# Fitting a minibinder to a rhodanese domain-containing protein

The target is a rhodanese domain-containing protein from Calditrichota, possibly a single domain of it: MQTRDVLTEKRLWELEEMVAEISPEELKRKMDEGEIFHLVEVSNQNDYNSGHLPGALFIPMSKLIDEANKRFQKFEQIVIYTVESNSSAGLFAVRKLQRDGFSNVMWLKEGKAGWKNAGYPLESEKIETETSDS

The starting design is a 74-residue minibinder: SLEEALEEIEKLLEELEKNLEEMIKVLIKMVKEKMNSGEESPEAIIEFIKDFIYLMMDLIEDYLEEIEKVLEQQ

The target site is mostly helical. One stretch supplies R4, D5, L7, T8, R11, L12, E14, L15 and M18. Another runs from the loop residue S87 through S88, A89, L91, F92, R95, K96 and R99, and M61 completes the surface.

All structures and binding outcomes here come from computed models of the complex, not from measurements. Each candidate carries several binder mutations and is compared with the parent, the best design so far. The first parent is the starting design, which cannot be placed reliably on the target.

## The face of binder helix 2

Would candidate 1, with Y54A, E61L, D62N and E65A, bind more weakly than the parent, or more strongly?

Result: More weakly, the prediction suggests. It sheds an aromatic ring and acidic side chains, but neither design has a dependable pose, so contacts cannot explain the decline.

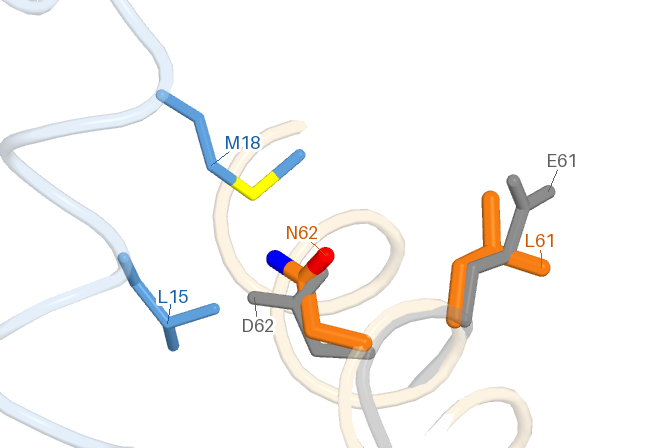
D62N and E61L near target L15 and M18, with the old binder overlaid on the new pose (old side chains gray, new ones orange, target residues blue). Throughout, dashed lines are the polar contacts of just the one model drawn; only those that persist from model to model count as bonds in the text.

Does binding rise in candidate 2, after L55K, E61V and D62L?

Result: No, predicted binding falls. Nonpolar side chains replace acids at 61 and 62 while position 55 gains a charge, and the binder's placement remains uncertain.

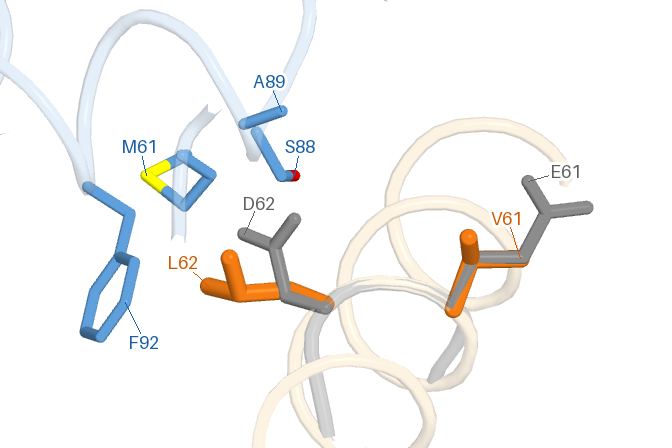
D62L and E61V with target M61, S88, A89 and F92, the old binder overlaid on the new pose.

Would skipping candidate 3, with D51P, Y54R, E61Q and E65R, mean missing a better binder?

Result: No, modelled binding declines. Proline can disturb a helix, and arginines may suit this arginine-rich site poorly, but without a reliable pose these are guesses.

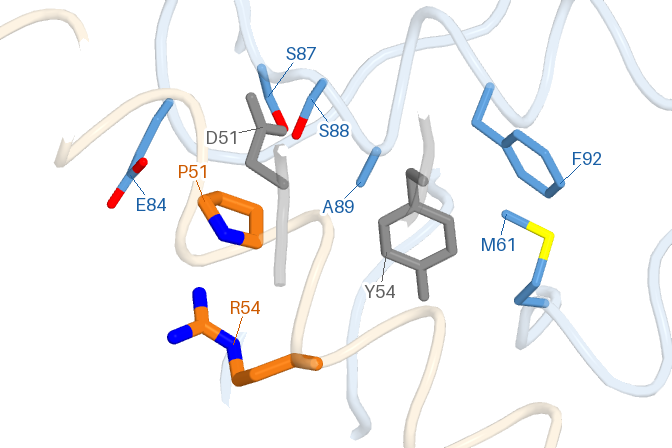
D51P and Y54R with target M61, E84, S87, S88, A89 and F92.

How do Y54W, L55S and E65W change affinity in candidate 4?

Result: They are predicted to lower it. Tryptophans offer broad surfaces for burial, yet no clear binding position emerges.

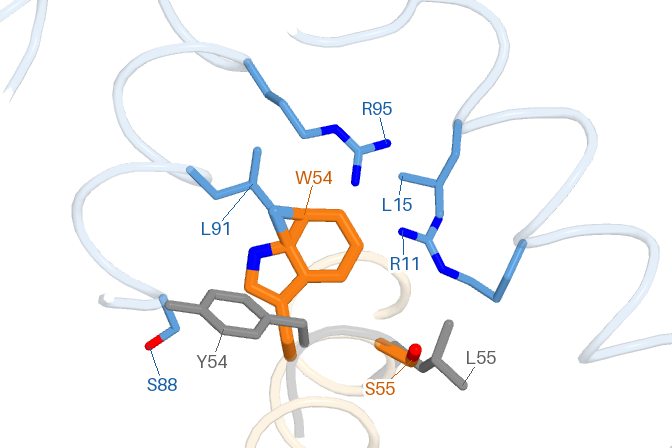
Y54W and L55S with target R11, L15, S88, L91 and R95, the old binder overlaid on the new pose.

Would candidate 5, with L55M, E61Q and D62E, be a weaker or a stronger binder?

Result: Weaker, by prediction. These conservative mutations leave the pose unresolved, with no trustworthy contacts to interpret. The starting design remains the parent.

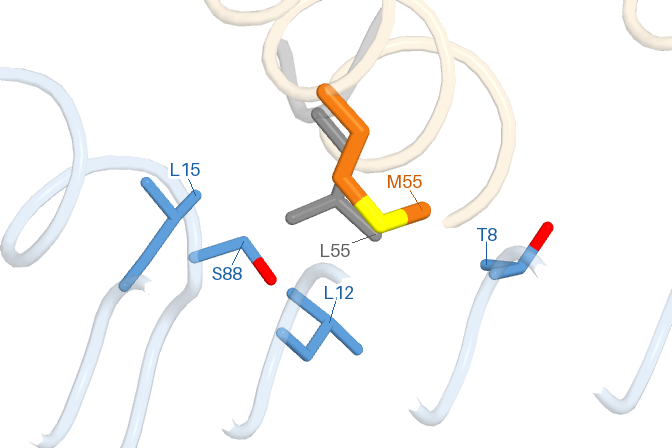
L55M with target T8, L12, L15 and S88.

## Around target R11 and S88

Does binding rise in candidate 6, after N19I, D62L and Y63I?

Result: Yes, predicted binding rises greatly, and this becomes the parent. The binder now has a defined pose. Its I19 rests against target L7, T8 and R11, its L62 lies on target R11, L15 and M18, and its I63 only grazes R11.

Nonpolar side chains probably suit these leucines, the methionine and the arginine's hydrocarbon stem better than asparagine and aspartate do. No mutation earns sole credit, and D62L brings no gain with different partners in candidate 2.

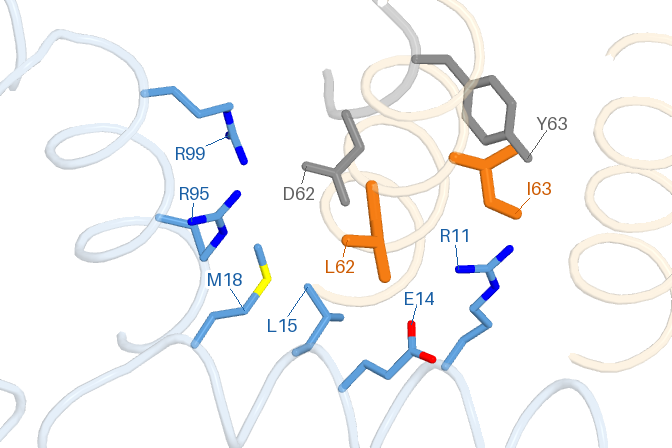
D62L and Y63I with target R11, E14, L15, M18, R95 and R99.

Would dropping candidate 7, with E15F, D51S, Y54F and E61Q, discard an improvement?

Result: No, computed binding falls sharply and the pose becomes unreliable. In the parent, binder E15 forms a salt bridge with target R11, and binder E61 touches target R99. Binder D51 hydrogen-bonds to target S87 and the backbone of S88 and A89, while binder Y54 sits against target M61, S88, A89 and F92. Serine may be too short to replace the aspartate, though any of these mutations could contribute.

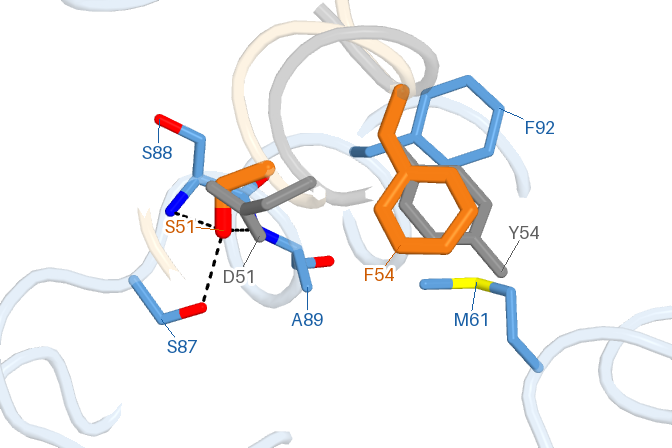
D51S and Y54F with target M61, S87, S88, A89 and F92.

## From target R4 to L15

How do K18L, K25E, D58A and E65D change affinity in candidate 8?

Result: They raise predicted affinity, and all are carried forward in the new parent. Neither lysine makes a lasting contact, whereas binder L18 meets target R4 and L7, and binder E25 pairs with R4. Binder E21 and E22 also engage that arginine. Removing positive charges probably makes helix 1 a better partner for it.

Binder A58 keeps contact with target L15 but gives up the aspartate's contacts with F92, R95 and R99, including a hydrogen bond and a salt bridge. Binder D65 retains the salt bridges to target R95 and R99. The set succeeds, but D58A itself need not be helping.

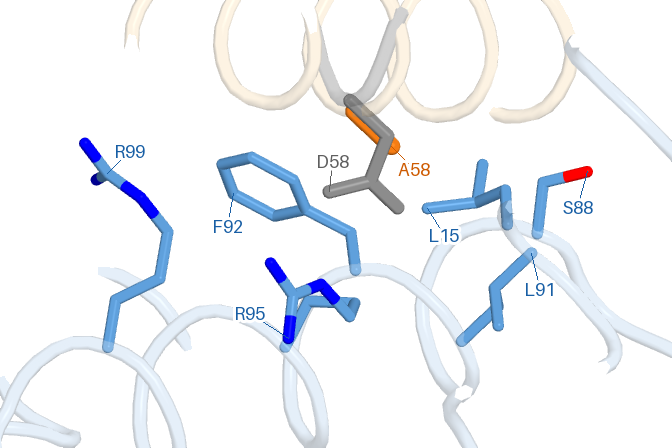
D58A with target L15, S88, L91, F92, R95 and R99.

Would candidate 9, with E15R, L18I, I19H and E22H, bind less tightly or more?

Result: Much less tightly, in the model. Binder R15 puts a positive charge beside target R11, where glutamate offers attraction. Binder I18 loses steady contact, and binder H19 reaches only target L7. Target R4 loses its salt bridges to binder positions 21, 22 and 25. Poorer charge matching and poorer packing probably both contribute.

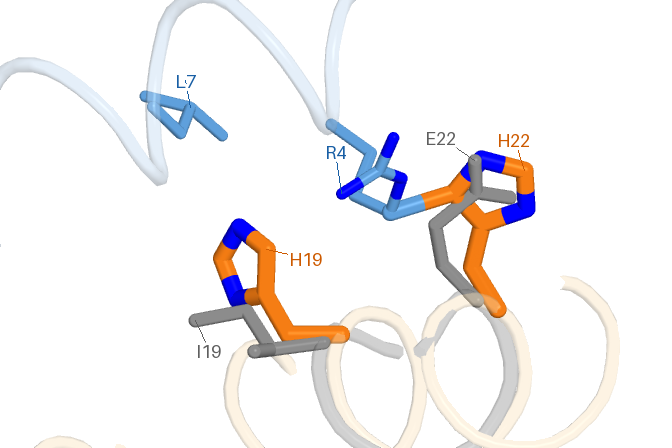
E22H and I19H with target R4 and L7, the old binder overlaid on the new pose.

Does binding rise in candidate 10, after E22N, M57L and L59V?

Result: No, predicted binding stays about level, and the parent is kept. Binder N22 trades a salt bridge with target R4 for hydrogen bonds to D5 and T8, and binder E21 lets go of R4. Binder L57 still meets target F92. The smaller binder V59 only brushes target L12 and L15, but binder L62 and I63 gain packing on target L15 and R11, respectively. Gains and losses may cancel.

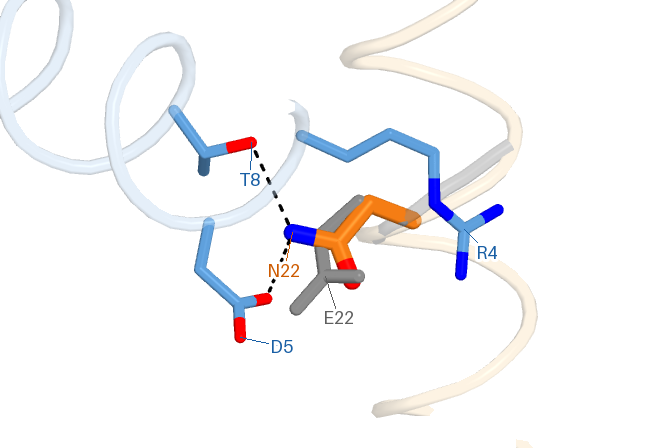
E22N with target R4, D5 and T8.

## The nonpolar patches at target L7, L12 and F92

Would omitting candidate 11, with I19D, Y54S, L64E and E66M, mean missing a better binder?

Result: No, expected binding is far weaker, with no dependable pose. I19D puts a charge where isoleucine lies against target L7, T8 and R11. Y54S removes the ring beside target F92, and E66M removes an acid paired with target R11. Each is a plausible cost, whereas binder L64 has little contact to lose.

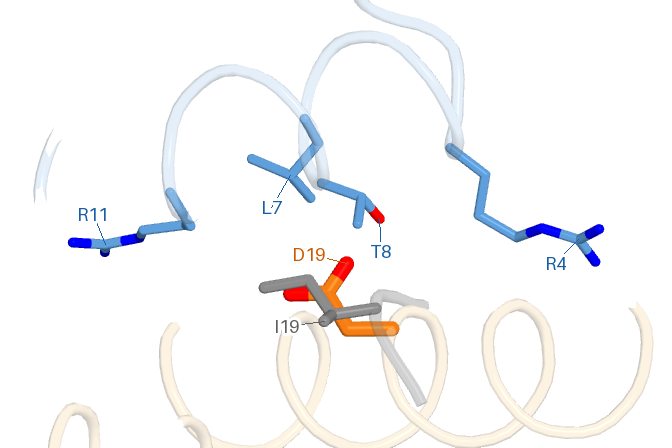
I19D with target R4, L7, T8 and R11, the variant overlaid on the parent's pose.

How do D51Y, Y54F, E61D and L64E change affinity in candidate 12?

Result: They lower predicted affinity greatly and leave the placement uncertain. Tyrosine probably cannot reproduce the compact hydrogen bonding of binder D51 around target S88. Shortening binder E61 may also weaken its salt bridges to target K96 and R99. Y54F again accompanies a mutation at 51, so the value of the tyrosine hydroxyl is unknown.

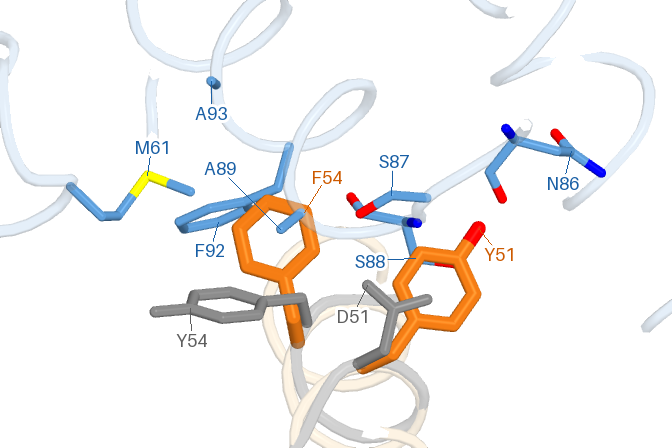
D51Y and Y54F with target M61, S87, S88, A89 and F92, the variant overlaid on the parent's pose.

Would candidate 13, with E25D, L55F and E66S, bind more weakly or more strongly?

Result: Far more weakly, by prediction. Binder D25 still pairs with target R4, and binder F55 still touches target L12 and S88, but binder S66 loses the salt bridge to target R11. Binder M23 leaves target T8, and binder A58 and L59 leave target L15, although binder L62 gains contact with target E14 and L15. The bulky ring may wedge the surfaces apart, adding to the cost of the lost charge.

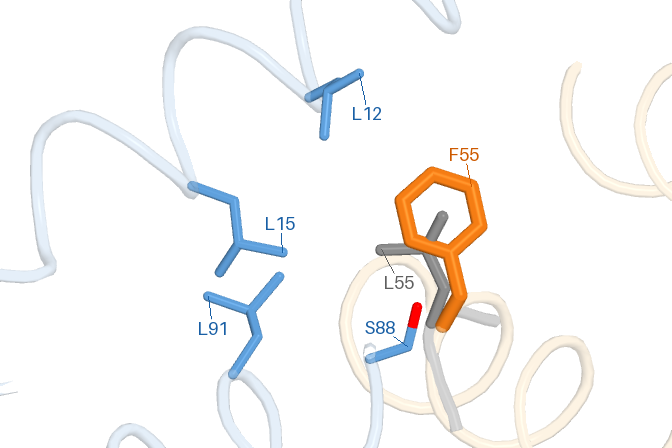
L55F with target L12, L15, S88 and L91.

Does binding rise in candidate 14, after E15D, I19F, M57S and L59A?

Result: No, modelled binding drops steeply and the pose is unresolved. M57S and L59A shrink side chains that cover target F92 and the L12 and L15 patch, respectively. Binder F19 may be too large for the isoleucine's place, and binder D15 may reach target R11 less easily.

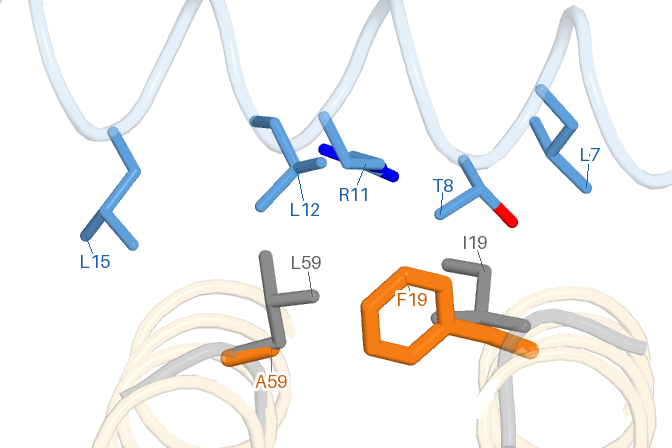
I19F and L59A with target L7, T8, R11, L12 and L15, the variant overlaid on the parent's pose.

## The charged and polar borders

Would passing over candidate 15, with E22N, I63S and D65H, forfeit an improvement?

Result: No, predicted binding is much weaker. Binder H65 touches target M18 instead of pairing with R95 and R99. Salt bridges from binder E15 to target R11 and from binder E61 to target K96 also vanish. Binder N22 behaves as in the roughly neutral candidate 10, and position 63 remains marginal, so D65H is the likeliest cause, though it is not isolated.

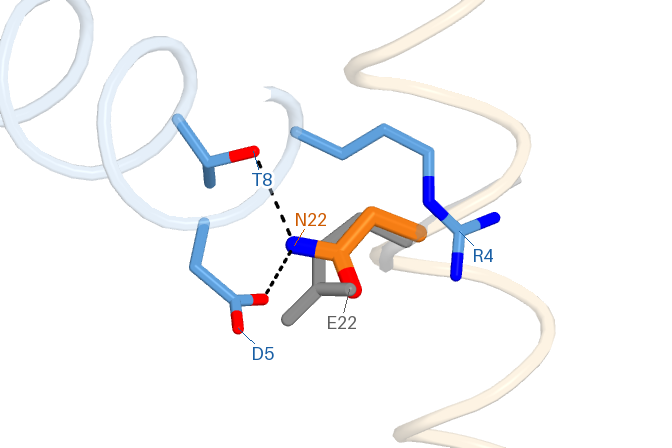
E22N beside target R4, D5 and T8.

How do L18I, D51N, Y54G and L59M change affinity in candidate 16?

Result: Computed affinity falls a long way, and no reliable pose remains. Glycine removes the ring lying against target M61 and F92 and may loosen the helix. D51N removes the charge beside the target's S88 and A89 backbone. The subtler mutations at 18 and 59 cannot be judged separately.

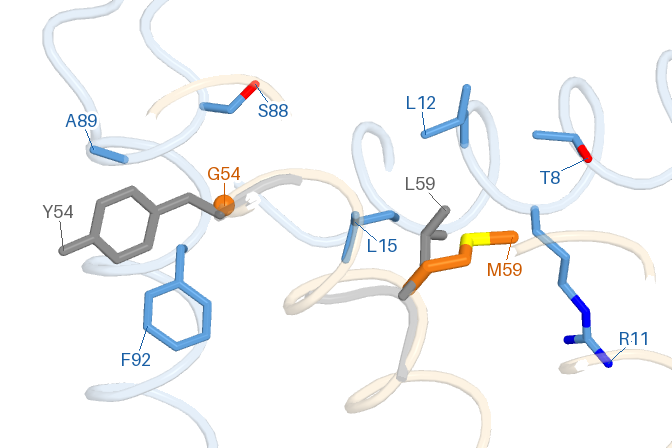
L59M and Y54G with target R11, L12, L15, S88, A89 and F92, the variant overlaid on the parent's pose.

Would candidate 17, with E15D, E21I and E61I, be a weaker or a stronger binder?

Result: Far weaker, the prediction indicates, with its placement in doubt. In the parent, these glutamates pair with target R11, with R4, and with K96 and R99, respectively. Isoleucine cannot form salt bridges and aspartate has less reach, so lost charge pairing is a reasonable explanation.

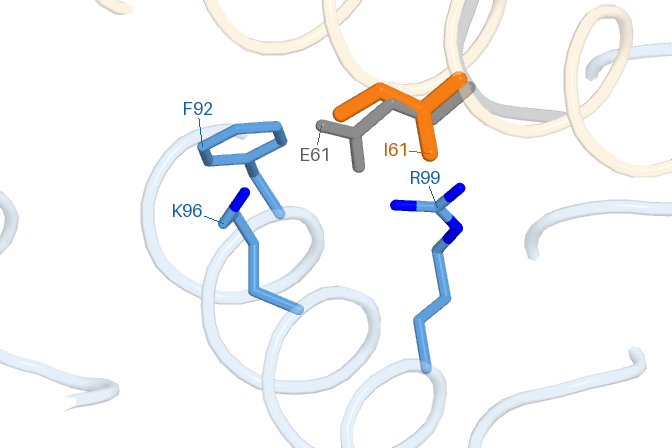
E61I with target F92, K96 and R99, the variant overlaid on the parent's pose.

Does binding rise in candidate 18, after E22D, D51V, Y54R and E68R?

Result: No, predicted binding falls heavily and the binder has no settled position. Valine's side chain cannot make the hydrogen bonds of binder D51, and binder R54 brings charge to a largely nonpolar patch. Binder R68 may repel target R99, while the shorter binder D22 may fit target R4 less well.

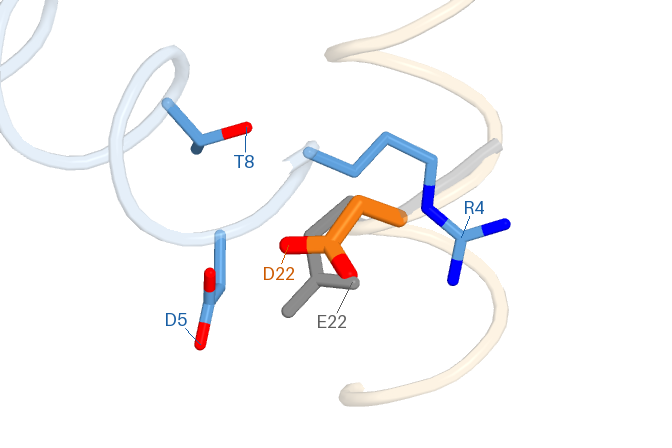
E22D with target R4, D5 and T8, the variant overlaid on the parent's pose.

## The whole interface

The best design is candidate 8, predicted to bind far better than the start and with a confidently modelled interface. It carries K18L, N19I, K25E, D58A, D62L, Y63I and E65D.

Its sequence is: SLEEALEEIEKLLEELELILEEMIEVLIKMVKEKMNSGEESPEAIIEFIKDFIYLMMALIELILDEIEKVLEQQ

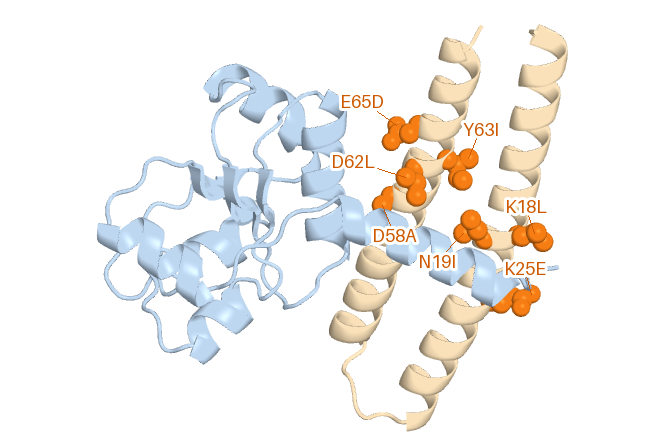
The final complex, with the target pale blue, the binder pale orange and side chains that differ from the start as orange spheres.

Because mutations come in groups, preferences at single positions are inferences. The predictions favor medium-sized nonpolar side chains in the middle of the interface: binder L18 and I19 over target L7, binder L55 and L59 around target L12, and binder L62 at target M18. They also favor keeping binder D51 for hydrogen bonds at target S87 to A89, together with binder Y54 against target M61 and F92.

Around this core, the predictions favor acids facing the target's basic residues: binder E21 and E25 at R4, binder E15 and E66 at R11, and binder E61 and D65 along R95, K96 and R99. Asparagine at binder 22, leucine at 57 and valine at 59 are tolerated together. The models disfavor designs that put charge or bulky rings at binder 19 or 55, replace D51 and Y54, or strip away the acids facing target R11 and R99.